Redesigning a minibinder against an archaeal nucleotidyltransferase family protein

A proline sits in a loop of the target, an archaeal nucleotidyltransferase family protein, presenting a rigid, nonpolar ring to a 64-residue minibinder. All structures here are models, and every effect on binding is calculated rather than measured.

Target sequence: MMYYGRVLGELNRRKVRYLVAGGIAVNLYGVPRATADLDLLLQPGARNLEKFLGAMRRLGYRPRVPVTFEDITVENLERWKKEKNMKAFSFKNPRVPYEEVDLILDHPLDFGKAYARREVVRAGRITIPLVSLRDLMKLKEHSGRLQDLSDLEALRKVERMRRMAE

Starting binder: SMNDLLAEVREEFVKAMPSKNEKQFEEKLEKKHEELKDSLSEKEVFFLDIFKTALYIIYLQMIQ

Predicted starting complex, target first:
């Protein structure tokens, strides 16, 4: 069973619309990269957010910042993104140290189109909706941190190798 | 660095990939993991476990 298996299983059971991105997605494309967080894109909208929060609550993940689950609304996430320059909203679970679930708030993708392009990966009984290679590279270009630029270079190599294998 | 260590693990994965025996493949990755585990911090073992699991998932996709 992979780390985050309970999270991914619960998100799927509740029919949450999401995409796996970040360092775990980089690893799933074969790039060696130290990473610990589960980084997610969510479909915009209150209903999908409520399903996601239900999963977090059920599994014992709590907001890392001192707010209640009731405070986590579409309006408040947008306000925190704009007013506090919040790039991601994070959850921790005291029973599973080193795990952190991050909602990516600041990204350039249209979720609907990115979801249609997704790569679906199976890990035993768990289905992983993975951002496409191209969309992952776009996320790394947008964020522009040193690790993201390093990831981007490695992902470009993966893309070239995939084209040669076609 | 930890990324360099993970790159070494990936090299072992590549060497093991021609094996069509899933159990044998898994055993080779577990052997490498056990060789490294005692020299790593708890957080570094967590990084290793995530990447090793990702490699195993990739392998399963390839043999289908």
């Amino acid at each position: 069973m992979m780390y985050y298996g309970r999270v991914l299983g619960e998100l799927n059971r509740r029919k949450v619309r999401y995409l796996v991105a970040g360092g775990i997605a980089v690893n799933l494309y074969g790039v060696p990269r130290a990473t610990a967080d589960l980084d997610l894109l969510l479909q915009p909208g209150a209903r999908n957010l409520e399903k996601f929060l239900g999963a977090m609550r059920r599994l014992g993940y709590r907001p890392r910042v001192p707010v209640t689950f009731e405070d986590i609304t579409v309006e408040n996430l947008e306000r925190w993104k704009k007013e506090k320059n919040m790039k991601a909203f994070s959850f921790k679970n005291p029973r599973v140290p080193y795990e952190e679930v991050d909602l990516i708030l600041d990204h350039p993708l249209d979720f609907g189109k990115a979801y249609a392009r997704r790569e679906v990966v199976r890990a035993g009984r768990i289905t992983i909706p993975l951002v496409s290679l191209r969309d992952l590279m776009k996320l790394k270009e947008h964020s522009g941190r040193l690790q993201d630029l390093s990831d981007l270079e490695a992902l470009r190599k993966v893309e070239r190798m995939r084209r040669m294998a076609e | 660095s930890m990324n360099d260590l993970l790159a070494e693990v990936r090299e072992e994965f590549v060497k093991a990939m021609p094996s069509k025996n899933e159990k044998q493949f898994e055993e080779k990755l577990e052997k490498k993991h056990e060789e490294l585990k005692d020299s790593l911090s708890e957080k570094e073992v967590f990084f290793l476990d995530i990447f090793k699991t990702a490699l195993y998932i990739i392998y399963l996709q390839m043999i289908q």

The binder's first helix lies along the target loop from Gly30 to Ala34, which includes that proline, Pro32. Its third helix runs from the target's Tyr98 and Tyr3, past the same loop and Leu28, to a strand bearing Val121 to Ala123. Each step alters the baseline, the best design up to that point, and is compared with it.

The first step makes L6Y, E42D and F46W. Predicted binding is far weaker, and the variant cannot be placed reliably on the target. In the baseline, the binder's Leu6 rests on the target's Pro32, Arg33 and Ala34, Glu42 hydrogen-bonds to the target's Tyr98, and Phe46 lies among its Tyr3, Ala36, Tyr98 and Glu99. Larger rings may fit poorly, or the shorter aspartate may fall short, but the causes cannot be separated.

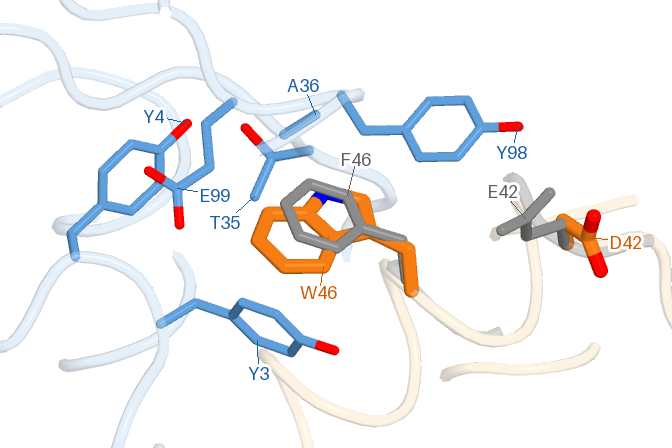
F46W and E42D laid onto the earlier pose near the target's Tyr3 and Tyr98, with old side chains gray, new ones orange and target residues blue. Each close-up shows one of several predicted models, with close polar atoms joined by dashes; some don't hold up in repeat predictions, and the text doesn't count them.

Next come E42D, F51Q and M62F, and predicted affinity decreases sharply, again without a trustworthy pose. The binder's Phe51 had covered the target's Asn27, Val31 and Pro32, a largely nonpolar patch that glutamine may suit poorly. Binder Met62 had no lasting contact.

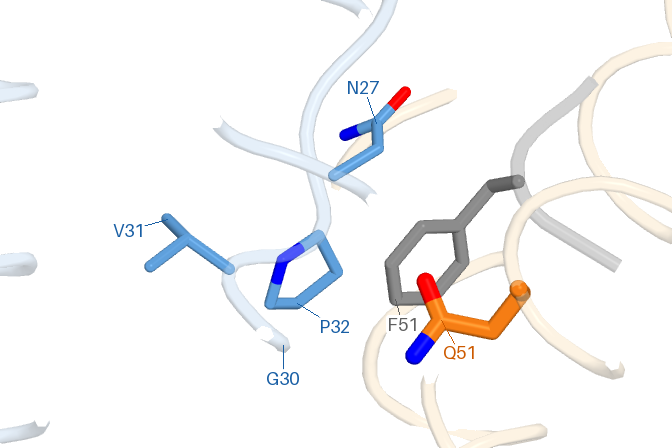
F51Q beside the target's Asn27, Val31 and Pro32.

F47M, tried alone, is computed to be favorable and enters the baseline. Methionine meets the same target residues as phenylalanine did: Ala34, Thr35 and Ala36. Elsewhere, binder Phe46 reaches the target's Tyr4, and binder Thr53 hydrogen-bonds to the backbone of the target's Met1. A flexible chain in place of a rigid ring may let the helix settle more closely.

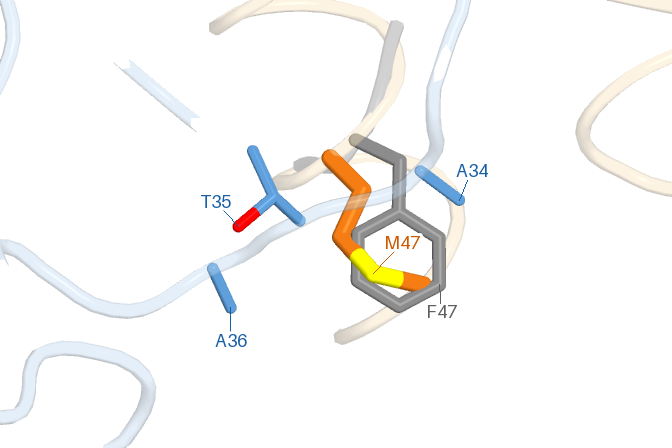
F47M against the target's Ala34, Thr35 and Ala36.

Combining L6I, E42D and K43L is predicted to destabilize the complex severely, leaving no dependable model of the contacts. The binder's Glu42 and Lys43 both lay against the target's Tyr98, and isoleucine at 6 brings a branch close to the helix backbone. E42D has now appeared repeatedly in large losses, though never alone.

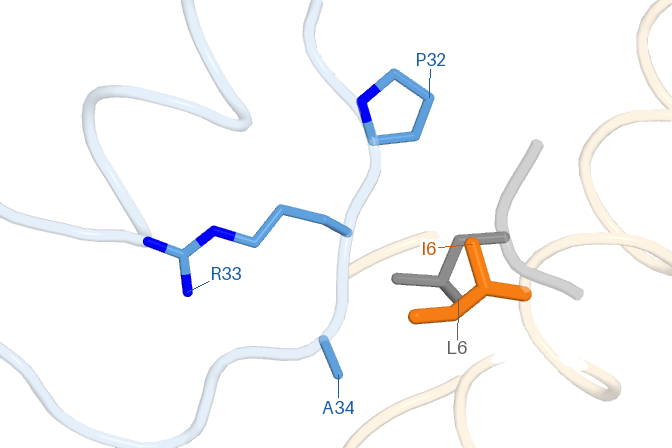
L6I near the target's Pro32, Arg33 and Ala34.

With F46K, I50Q and I57D, predicted affinity is much lower and the binder's placement is uncertain. Each change makes a hydrophobic contact residue polar or charged. Binder Ile50 had touched the target's Tyr3, Thr35 and Ala36, and Ile57 its Met2, Leu28 and Ala123. Burying such groups without partners would cost them their hydration, a plausible reason for the loss.

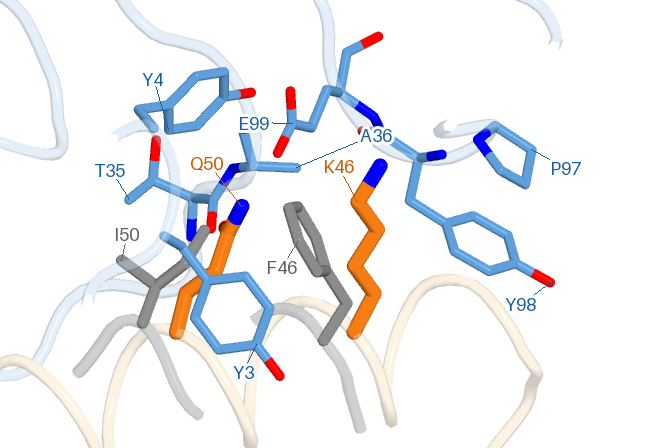
I50Q and F46K laid onto the earlier pose, near the target's Tyr3, Ala36 and Tyr98.

The following step brings R10Q, F46H and I58R. Predicted binding is stronger, and all three carry forward. Binder His46 keeps most of the old ring's neighbors and adds hydrogen bonds to the target's Tyr3 and the backbone of its Ala36 and Tyr98. Binder Gln10 preserves arginine's bond to the target's Gly30 backbone, while Arg58 touches the target's Leu28 and now Gly30. Binder Asp49 loses its bond to the target's Tyr3. Histidine's mix of ring packing and polarity is an appealing explanation, but the credit belongs to the set.

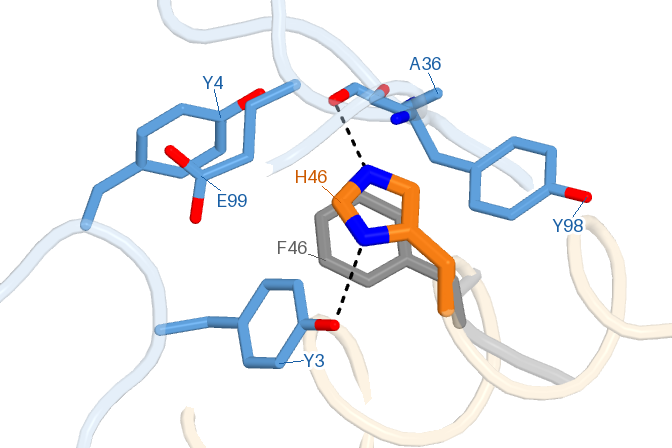
F46H among the target's Tyr3, Ala36, Tyr98 and Glu99.

When K20A, N21T and I50V are made together, predicted affinity increases, and this variant becomes the baseline. Binder positions 20 and 21 lie in a loop with no persistent target contact. Ile50 had by now reached the target's Tyr3, Tyr4, Ile24, Thr35 and Ala36, whereas valine keeps only Ile24. The binder's Asp49 and Thr53 form hydrogen bonds with the target's Tyr3 as His46 loses its own, and binder Leu60 reaches the target's Ala123. The helix may have shifted, but the contacts do not clearly explain the gain.

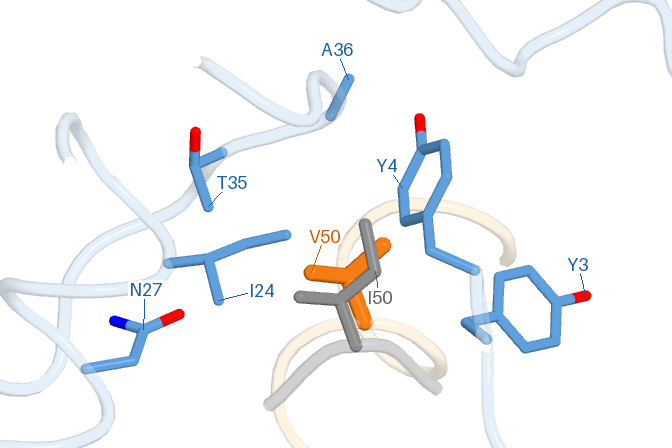
I50V near the target's Tyr3, Ile24, Thr35 and Ala36.

A7V, V50R and F51R together are computed to be highly unfavorable, and no credible pose emerges. Binder Ala7 and Phe51 had touched the target's Pro32, and Val50 its Ile24. Two long, charged side chains probably find little room or compensation on these nonpolar surfaces.

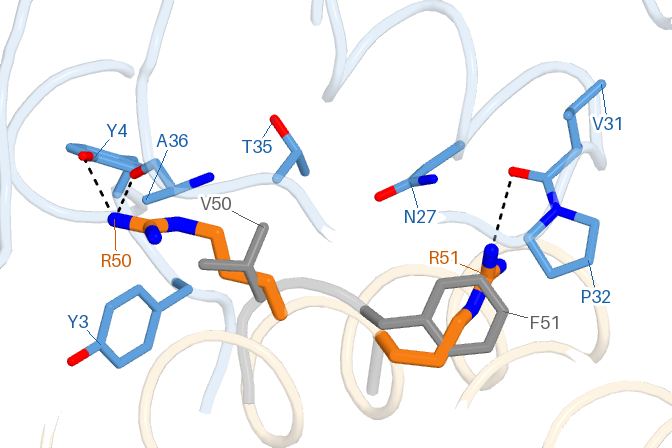
V50R and F51R near the target's Tyr3, Asn27, Pro32 and Thr35.

For L6W, K43V and T53K, predicted binding is much weaker. Binder Trp6 and Val43 keep their predecessors' target neighbors. Lys53 still lies against the target's Met2 and Tyr3, but trades threonine's bond to the Tyr3 backbone for one to the Met1 backbone. Such modest differences leave the size of the loss unexplained.

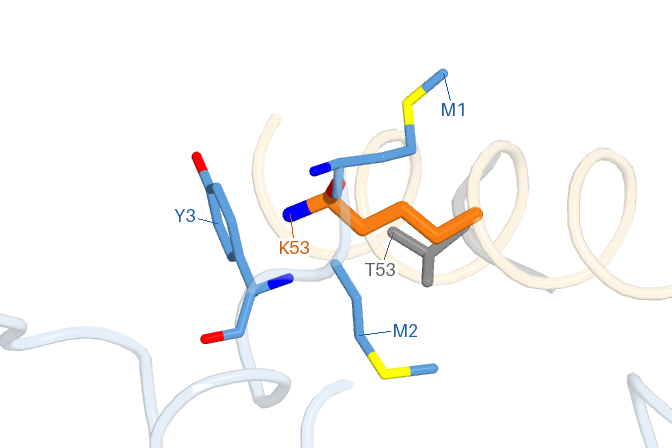
T53K beside the target's Met1, Met2 and Tyr3.

The next changes are M2A, E42Q and F51L, and predicted affinity decreases steeply. Binder Ala2 only grazes the target's Ala34, Gln42 loses the hydrogen bond to the target's Tyr98, and Leu51 keeps the target's Pro32 but gives up Asn27. The binder's Leu6 and Ala7 also lose the target's Arg33 and Pro32, respectively, suggesting that the first helix loosens.

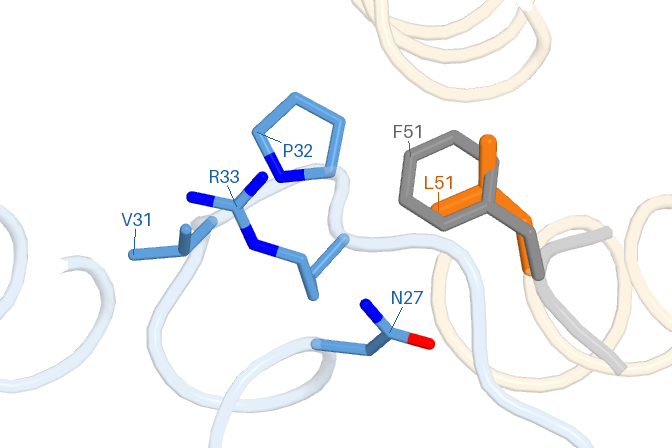
F51L near the target's Asn27 and Pro32.

V50A, I57L and R58I are predicted to destabilize the complex greatly. Binder Ala50 touches the target's Tyr3 instead of Ile24, Leu57 exchanges the target's Ile128 for Val121, and Ile58 merely brushes the area around the target's Leu28. Binder His46 also loses its hold on the target's Tyr3, Ala36 backbone and Glu99. Changes that preserve hydrophobicity can still, it seems, unseat a helix.

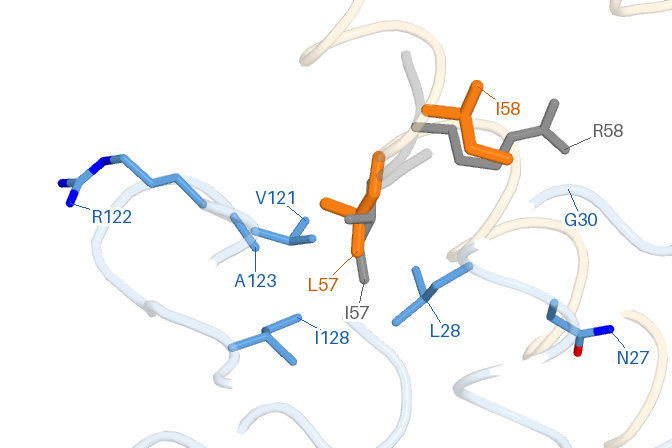
I57L and R58I near the target's Leu28, Val121, Ala123 and Ile128.

After Q10Y, K43M and R58W, predicted affinity is far lower. Binder Tyr10 retains the bond to the target's Gly30 backbone and Met43 stays on the target's Tyr98, but Trp58 leaves the target's Leu28 for Tyr29 and Gly30. New hydrogen bonds appear elsewhere, while the binder's Ala7, Asp49 and Leu60 lose interactions. The bulky rings may displace the binder.

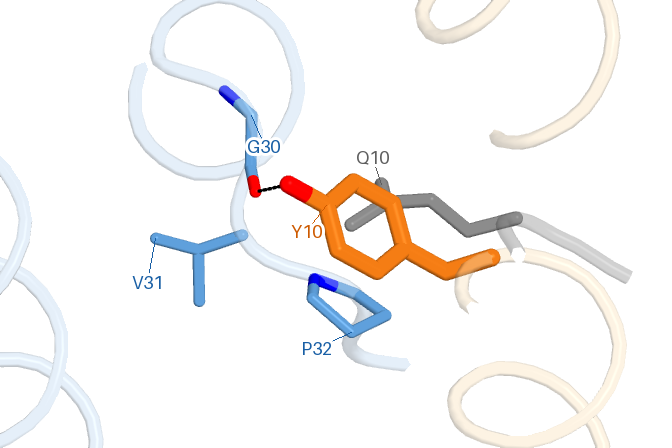
Q10Y beside the target's Gly30, Val31 and Pro32.

L6Q by itself leaves predicted binding about the same, so the baseline keeps leucine. Glutamine still touches the target's Pro32 and Ala34 and hydrogen-bonds to the backbone of Pro32 and Arg33, while binder Met2 loses the target's Ala34. The new bonds may roughly offset the lost nonpolar contact.

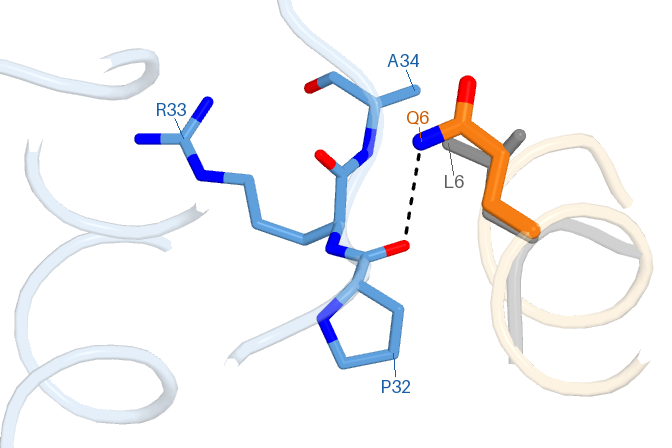
L6Q against the target's Pro32, Arg33 and Ala34.

With I57V, predicted affinity is essentially unchanged, and isoleucine stays. Valine reaches the same target residues, Leu28, Ala123 and Ile128, so the extra carbon appears to add little.

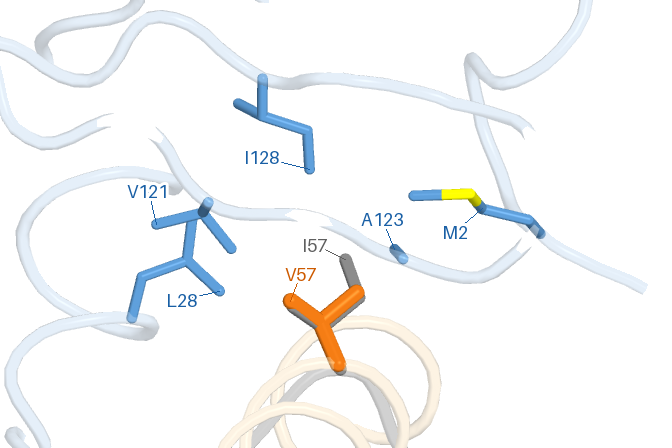
I57V among the target's Leu28, Ala123 and Ile128.

The combination of A7Y, E42Y and Q64W is computed to be unfavorable. Binder Tyr7 touches the target's Pro32, as alanine did. Tyr42 remains against the target's Tyr98 but lacks glutamate's hydrogen bond, and Trp64 loses a faint contact with the target's Arg122. The added rings gain no new partners, and the missing bond may contribute.

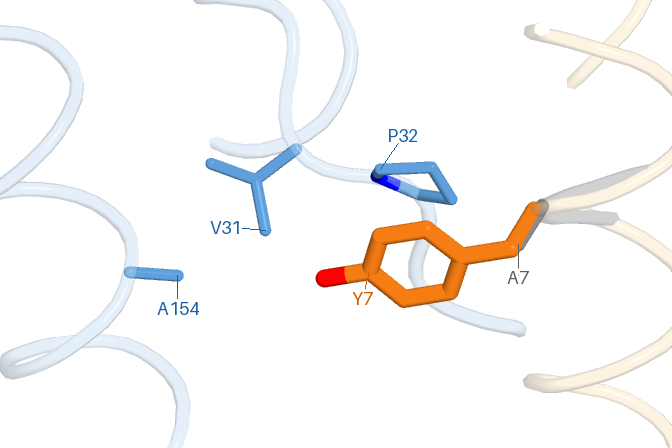
A7Y near the target's Val31, Pro32 and Ala154.

F51I is made alone, and predicted binding is far weaker. Isoleucine still touches the target's Asn27 and Pro32, yet the binder's Leu6, Ala7 and Met47 lose the target's Arg33, Pro32 and Thr35, respectively. The flat ring apparently helps both helices sit against the loop in a way that a branched chain cannot.

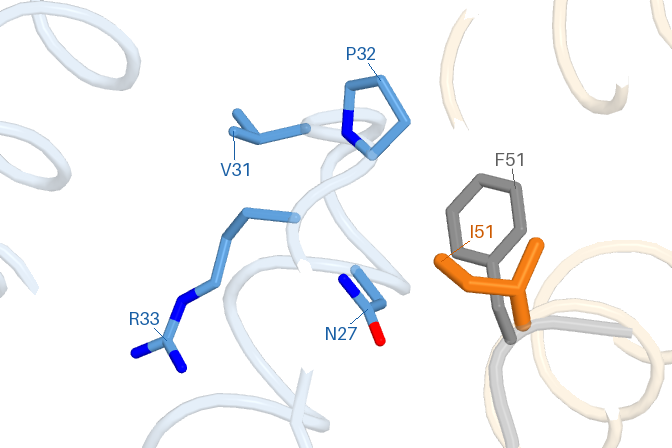
F51I beside the target's Asn27 and Pro32.

With A7L, H46F and R58T, predicted affinity is lower. Binder Leu7 keeps the target's Pro32, while Thr58 scarcely reaches the target's Leu28. Phenylalanine at 46 regains the target's Tyr4 but cannot make histidine's bonds to the backbone of Ala36 and Tyr98. This fits a role for those bonds without isolating it.

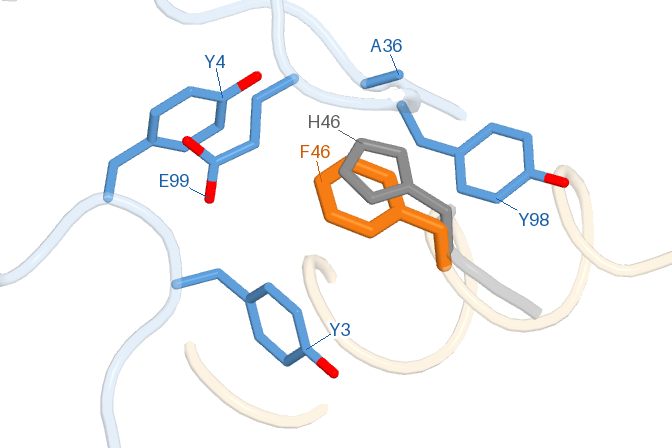
H46F among the target's Tyr3, Tyr4, Ala36 and Tyr98.

The best design overall carries R10Q, K20A, N21T, F46H, F47M, I50V and I58R. Its predicted binding is far stronger than the starting binder's, and its interface is modelled with confidence.

Final binder: SMNDLLAEVQEEFVKAMPSATEKQFEEKLEKKHEELKDSLSEKEVHMLDVFKTALYIRYLQMIQ

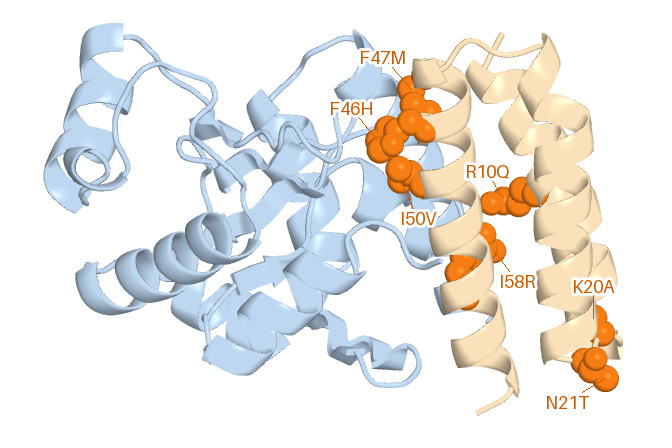
The final complex, with the target pale blue, the binder pale orange and side chains that differ from the start as orange spheres.

The predictions favor a binder that holds the target's Gly30 to Ala36 loop with both helices. The clearest preferences come from single changes: phenylalanine at binder position 51, against the target's Asn27 and Pro32, and flexible methionine at 47, along its Ala34 to Ala36. Position 6 accepts leucine or glutamine against the loop, and position 57 accepts isoleucine or valine beside the target's Leu28, Ala123 and Ile128.

Grouped changes give more tentative support to binder Glu42 and His46 for hydrogen bonds around the target's Tyr98, Gln10 for its Gly30 backbone, Thr53 for its Tyr3 backbone, Val50 against its Ile24 and Arg58 against its Leu28. The predictions argue against replacing Phe51 and, less certainly, against shortening Glu42, putting charge at 50 or 57, or adding bulk at 6 and 7.